Student: What are the two sequences?

Tutor: The target is a DUF1801 domain-containing protein from Bacteroidota: MKTTLEAYYTKQPEAIRECLLALKAIVLRLDARITHVRKFQIPFFYLGNRKLAFLWVNRKKLLFGFVTDKSVLPQQEGTRKRNHFETIEINPDEDIPQEYIVARLQALITLYDECDGGMCQTAYPL

The starting design is a 63-residue minibinder: DEYEERVRRFFENATDEDLERLGWDEMEEDDEYFLLEDKNGNAWLVPAKSAEQAERRFRRALQ

Computed backbone of the complex, before any changes:
């Protein structure tokens, strides 16, 4: 089975694989509700039904993606709703910027929880 | 690095629908990512087995 979530990690060269596993651990320990699945054939993290983060490896480069889910973003008139993806490059030979990643992800989790509590500032249907 | 900047911009602008239409959900283990440019100069990452296949998928996705 070469399309499983685990297969994505195990197919990587050792240095990249170790870095990916460290990032996975950082993300998963932030909140017990976070789930981990393969979406678009890459590792994604969700909080409930909202996208939170992803990992992507291409040409031996590792990107960590932050996702602001479209369900919490304001709708501009005349545009389609879309997730906001923002990426940083992670160098497996350097220290992971853990404090930055945690701060960004915690802010997203707080935003998602505030939206569920009725404080979401989406423009639609308002 | 221009390649890395174009990849970053791709993620910033892509929708879930774009990724679906470009075939990301159907990417196979031996596929590669091809960076293709639309008429407005925007770069798109297209998984495929070859540049020719990537171009066909890209053209279809833009319709």
């Amino acid at each position: 089975m070469k399309t499983t979530l685990e297969a994505y990690y195990t197919k990587q060269p050792e240095a990249i694989r170790e870095c990916l596993l460290a990032l996975k651990a950082i993300v998963l320990r932030l909140d017990a509700r976070i789930t981990h699945v393969r979406k678009f054939q890459i590792p994604f993290f969700y909080l409930g039904n909202r996208k939170l983060a992803f990992l992507w490896v291409n040409r031996k480069k590792l990107l960590f993606g932050f996702v602001t889910d479209k369900s919490v973003l304001p709708q501009q008139e005349g545009t389609r709703k879309r997730n906001h993806f923002e990426t940083i490059e992670i160098n497996p030979d350097e220290d992971i910027p853990q404090e930055y990643i945690v701060a960004r992800l915690q802010a997203l989790i707080t935003l998602y929880d505030e939206c569920d509590g009725g404080m979401c500032q989406t423009a639609y249907p308002l | 690095d221009e390649y890395e900047e174009r990849v970053r911009r791709f993620f910033e602008n892509a929708t879930d629908e774009d990724l679906e239409r470009l075939g990301w959900d159907e990417m196979e283990e031996d596929d590669e990512y091809f960076l293709l440019e639309d008429k407005n100069g925007n770069a798109w990452l297209v998984p495929a087995k070859s540049a020719e296949q990537a171009e066909r998928r890209f053209r279809r996705a833009l319709q």

All structures and binding effects here are computed, not measured.

Student: What is the site like?

Tutor: The target's strands present Phe54, Trp56 and Phe85, with Phe40 on a loop and charged residues such as Lys39, Lys51 and Lys61 nearby. The binder meets them with two helices, loops and strands. Each trial makes one substitution in the parent, the best design so far.

Student: Is Glu20 to Gln a gain-of-affinity substitution?

Tutor: No, predicted affinity is about unchanged. In the binder's second helix, Glu20 only grazes target Lys39 and Phe40, and Gln still grazes Phe40. Binder Asp25 loses its salt bridge to Lys39, at little apparent cost.

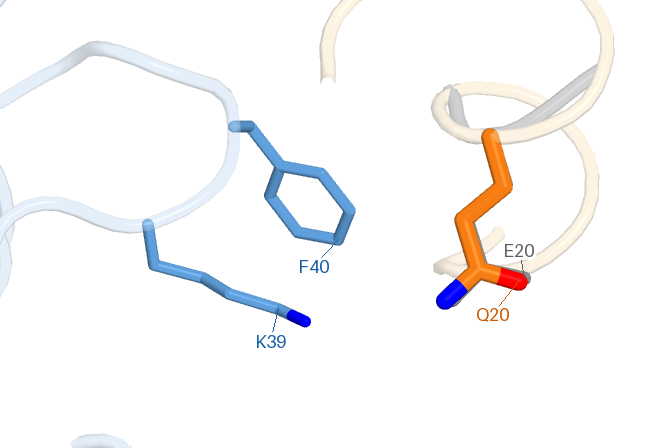
Glu20 to Gln near target Lys39 and Phe40, with the old side chain gray, the new one orange and target residues blue. Dashes in these pictures mark polar contacts in a single prediction; the discussion ignores those that don't recur across predictions.

Student: Could Tyr33 to Gln weaken the interaction with the target?

Tutor: Yes, it likely weakens it greatly. From the binder's first strand, Tyr33 hydrogen-bonds to target Trp56 and packs against it and Asn58. Gln merely brushes Asn58 and Arg59, suggesting that a polar group cannot replace the ring.

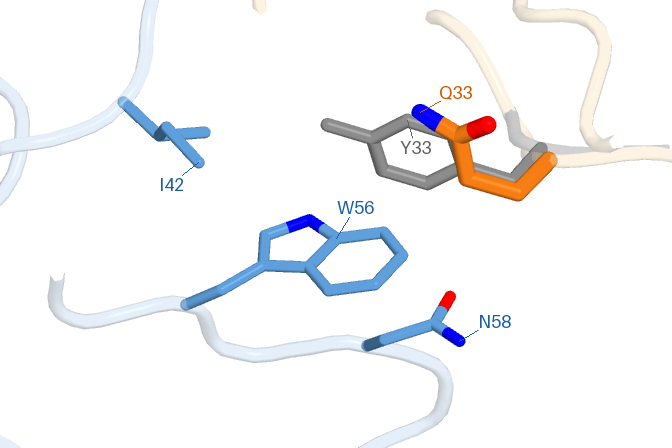
Tyr33 to Gln, with target Ile42, Trp56 and Asn58.

Student: How's binding affected by Glu4 to Asn?

Tutor: It isn't, really, in the predictions. Glu4, in the first helix, forms a salt bridge with target Lys61 but also lies near the negative Glu89. Neutral Asn hardly reaches either, so losing the attraction and the repulsion may cancel out.

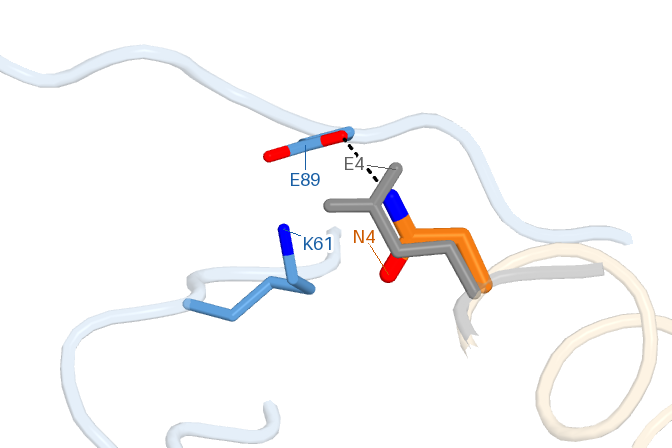
Glu4 to Asn, with target Lys61 and Glu89.

Student: Does Thr15 to Ile gain affinity?

Tutor: No, predicted affinity drops sharply. This loop residue rests against target Arg82, and Ile keeps that contact and adds Arg80, so the contacts don't explain the loss. Thr just ahead of a helix often caps it with its hydroxyl, and perhaps that role is lost.

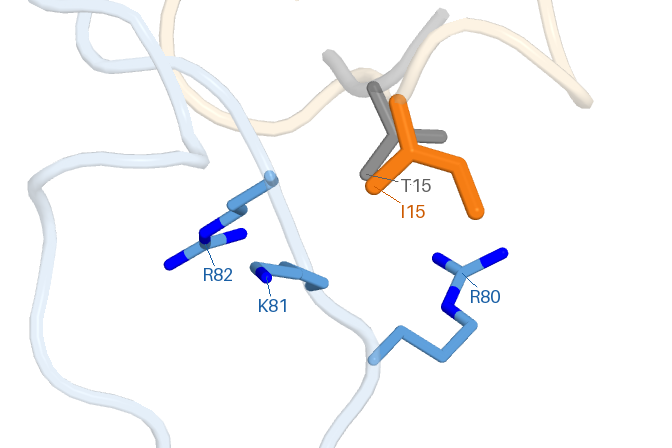
Thr15 to Ile, with target Arg80, Lys81 and Arg82.

Student: Could Val7 to Phe weaken the interaction?

Tutor: Yes, it is expected to weaken it severely. Val7 packs against target Trp56 from the first helix. With Phe, the binder has no reliable placement, possibly because the ring is too large for the space.

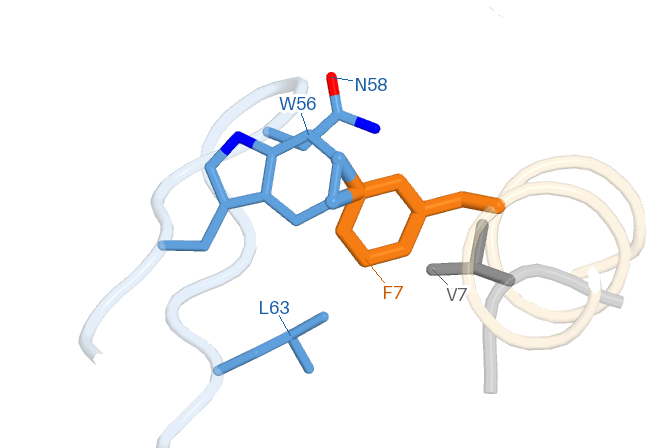
Val7 to Phe, with target Trp56, Asn58 and Leu63.

Student: How's binding affected by Trp24 to Thr?

Tutor: Very negatively, as modelled. Trp24 reaches from a binder loop to both Phe40 and Trp56 of the target. The variant cannot be positioned with confidence, and small Thr presumably cannot span those rings.

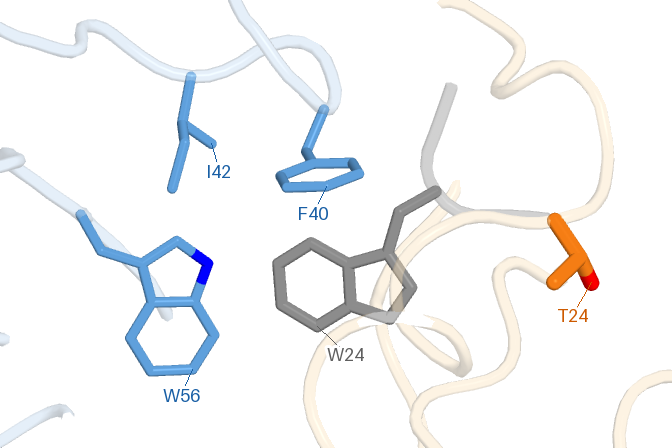
Trp24 to Thr, laid onto the parent's pose, with target Phe40, Ile42 and Trp56.

Student: Is Val7 to Thr a gain-of-affinity substitution?

Tutor: No, it reduces predicted affinity. Thr has nearly Val's shape and still touches target Trp56, but swaps a methyl for a hydroxyl, while binder Phe11 loses contact with target Thr87. Together with the Phe result, this suggests position 7 needs to be both compact and nonpolar.

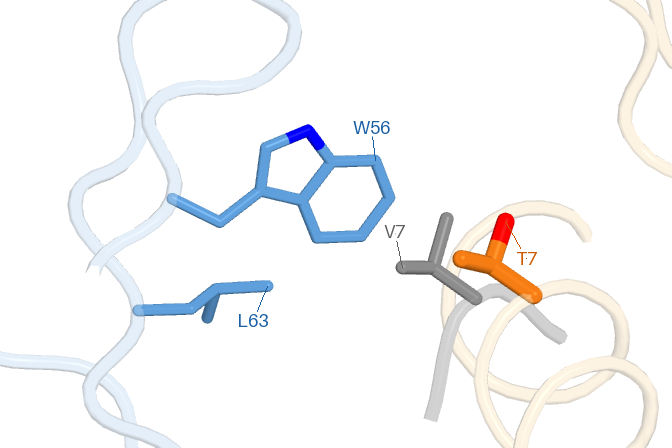
Val7 to Thr, with target Trp56 and Leu63.

Student: Could Met27 to His weaken the interaction?

Tutor: Yes, probably by a lot. Both residues pack against target Gln41 from a loop, and other contacts shift, with binder Phe11 again leaving target Thr87. None of this clearly accounts for the drop, though a rigid, polar ring may fit less well than flexible Met.

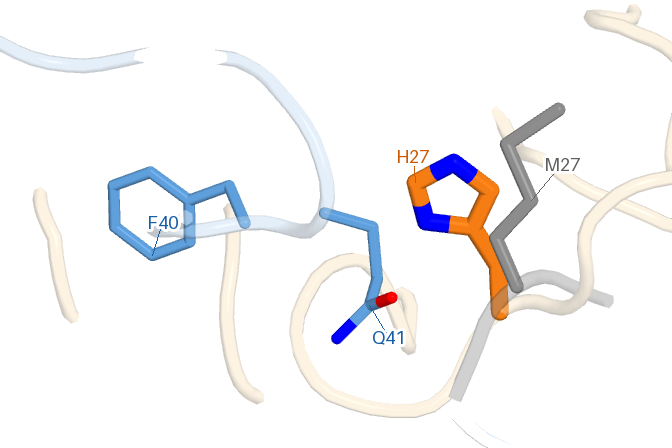
Met27 to His, with target Phe40 and Gln41.

Student: How's binding affected by Phe11 to Trp?

Tutor: Positively, by prediction, so this becomes the parent. Phe11, in the first helix, lies against target Phe54, Trp56, Leu63, Phe85 and Thr87. Trp gives up Leu63 but keeps the rest, and binder Ala14 now meets Phe85. The broader ring plausibly covers this aromatic patch better.

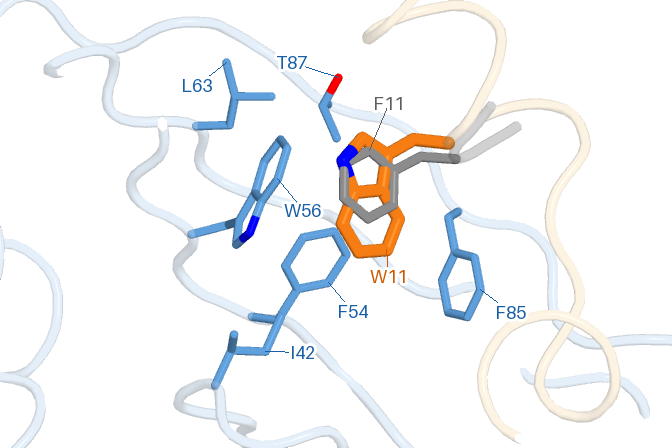
Phe11 to Trp, with target Ile42, Phe54, Trp56, Leu63, Phe85 and Thr87.

Student: Does Ala14 to Val gain affinity?

Tutor: Yes, predicted affinity improves, and the parent now carries Trp11 and Val14. In the loop after the first helix, Val keeps Ala's contact with target Phe85, probably burying more nonpolar surface. Binder Glu12 also gains a backbone hydrogen bond to target Lys81 and packs against His84.

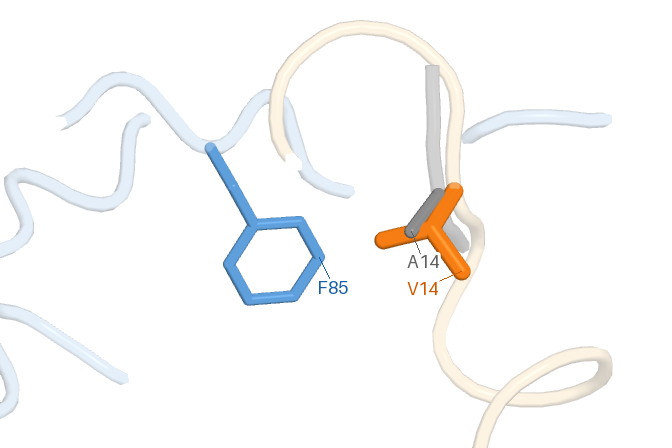
Ala14 to Val, with target Phe85.

Student: Could Glu12 to Asp weaken the interaction?

Tutor: Unlikely; it should stay similar. Near the end of the first helix, Asp keeps the backbone hydrogen bond to target Lys81 and trades packing against His84 for a hydrogen bond to it. Either acid seems to serve, and Glu12 stays.

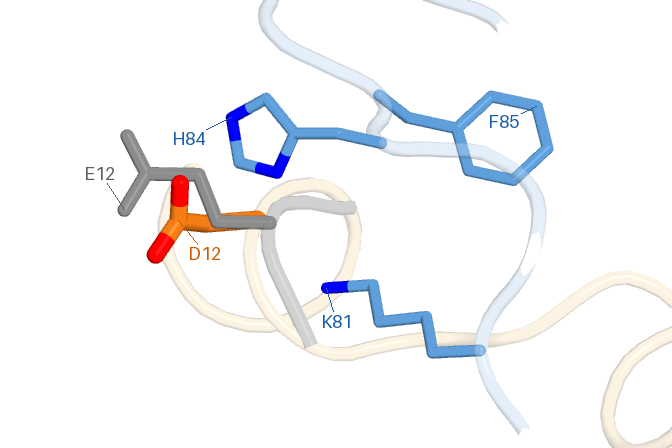
Glu12 to Asp, with target Lys81, His84 and Phe85.

Student: How's binding affected by Met27 to Glu?

Tutor: Negatively, in the model. Glu still lies against target Gln41, while binder Glu12 loses target Lys81 and His84, and binder Glu17 gains a salt bridge to target Arg80. Since His also fares poorly, Met's nonpolar chain may be what suits this spot.

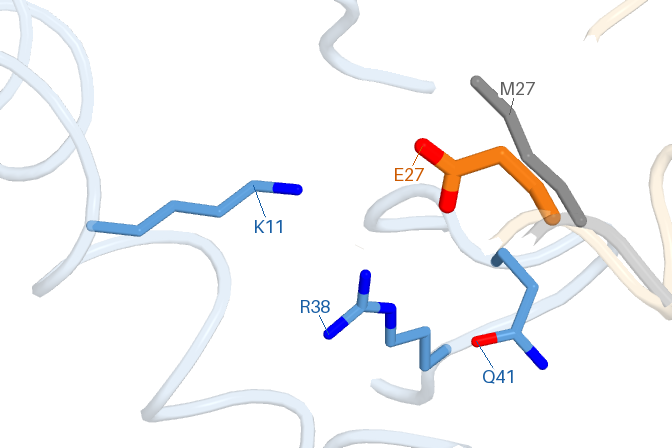
Met27 to Glu, with target Lys11, Arg38 and Gln41.

Student: Is Trp24 to Asp a gain-of-affinity substitution?

Tutor: No, it greatly reduces predicted affinity. As with Thr, no dependable binding pose emerges. Both replacements are small and polar, so the likely cause is losing the large ring against target Phe40 and Trp56.

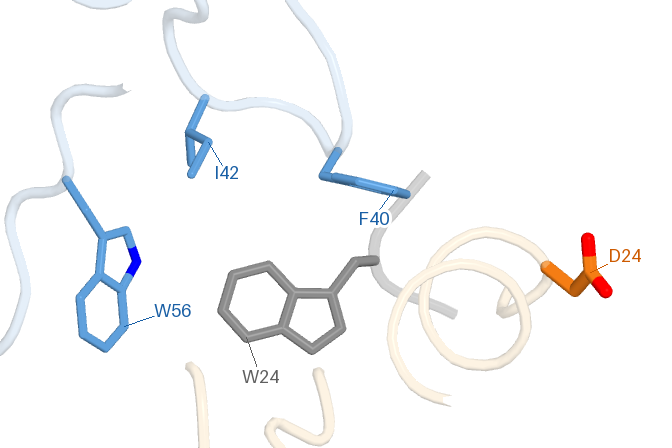
Trp24 to Asp, laid onto the parent's pose, with target Phe40, Ile42 and Trp56.

Student: Could Asp25 to Leu weaken the interaction?

Tutor: Yes, it likely weakens it. This loop Asp forms a salt bridge with target Lys39 and a hydrogen bond to the backbone of Phe40. Leu can make neither, though it keeps the packing against Phe40 and the backbone hydrogen bond to Gln41. The polar side-chain contacts appear to matter.

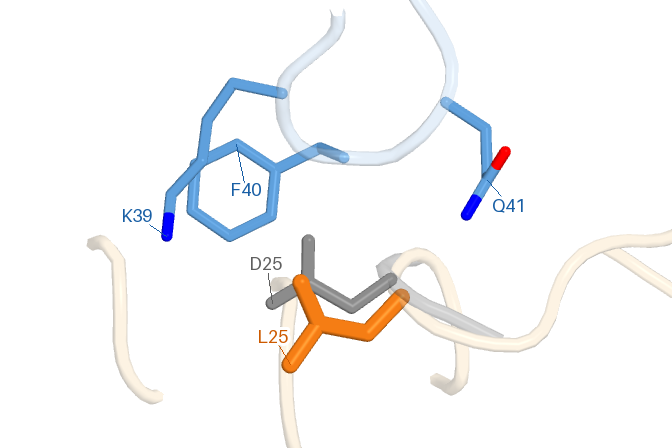
Asp25 to Leu, with target Lys39, Phe40 and Gln41.

Student: How's binding affected by Arg8 to Lys?

Tutor: Hardly at all, as computed. From the first helix, either residue only skims target Thr87, and the positive charge is preserved. Binder Trp11 picks up target Ile42 without evident benefit.

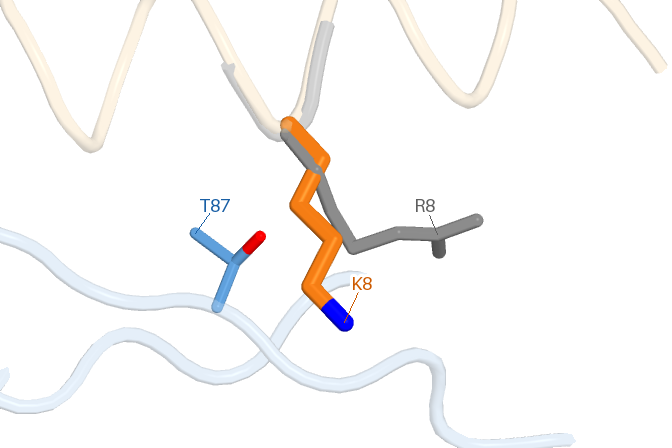
Arg8 to Lys, with target Thr87.

Student: Does Asp16 to Asn gain affinity?

Tutor: No, predicted affinity falls steeply. Asp16, in the second helix, forms a salt bridge with target Lys51 and a hydrogen bond with Asn83. Asn loses both, and the contacts of binder Glu12 and Thr15 with target Lys81 go too. The two side chains are similar in size, which points to the charge.

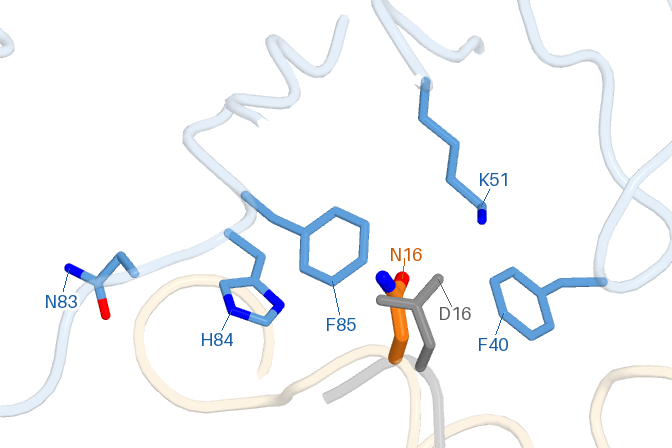
Asp16 to Asn, with target Phe40, Lys51, Asn83, His84 and Phe85.

Student: Could Asp25 to Phe weaken the interaction?

Tutor: Yes, weaker binding is expected. The binder shifts on the target, and Phe only brushes Gln41, losing Asp's bonds to Lys39, Phe40 and Gln41. As with Leu, nonpolar bulk seems a poor exchange for the carboxylate.

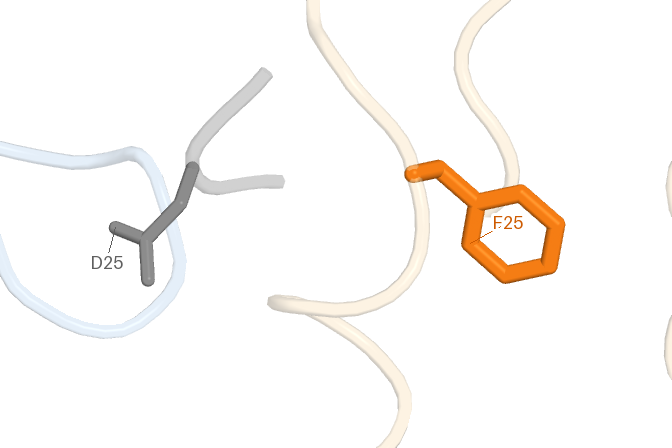
Asp25 to Phe, with the parent laid onto the new pose and no target residue close enough to draw.

Student: How's binding affected by Glu29 to Gln?

Tutor: Predicted binding is much the same. This loop residue loses its salt bridge to target Lys11, but packs against target Met1 and Thr3 and makes a backbone hydrogen bond with Met1. Binder Glu26 also pairs with target Lys2, so the new contacts may compensate. Glu29 stays.

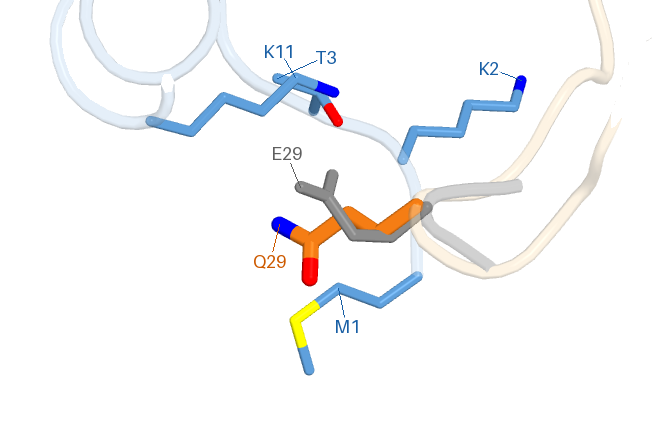
Glu29 to Gln, with target Met1, Lys2, Thr3 and Lys11.

Student: Which design is best overall?

Tutor: The one carrying Phe11 to Trp and Ala14 to Val, predicted to bind far better than the start, with a confidently modelled interface: DEYEERVRRFWENVTDEDLERLGWDEMEEDDEYFLLEDKNGNAWLVPAKSAEQAERRFRRALQ

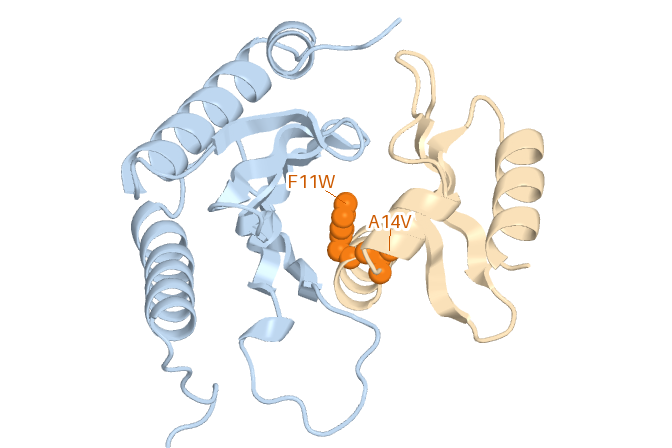
The final complex, with the target pale blue, the binder pale orange and the changed side chains, Trp11 and Val14, as orange spheres.

Student: So what does this target want from a binder?

Tutor: The predictions favor close nonpolar cover for its aromatic residues. That means binder Trp11 over target Phe54, Trp56 and Phe85, with Val14 against Phe85, and Trp24 spanning target Phe40 and Trp56. Binder Tyr33 and a compact, nonpolar Val7 also hold Trp56.

Around that core, they favor binder Asp16 facing target Lys51 and Asn83, and binder Asp25 facing target Lys39 and the Phe40 backbone. Binder Thr15 and Met27 are best kept, for less certain reasons, while positions 4, 8, 12, 20 and 29 tolerate the mild changes tried. Avoid bulk or polarity at 7, smaller polar residues at 24 and 33, and removing the carboxylate at 16 or 25.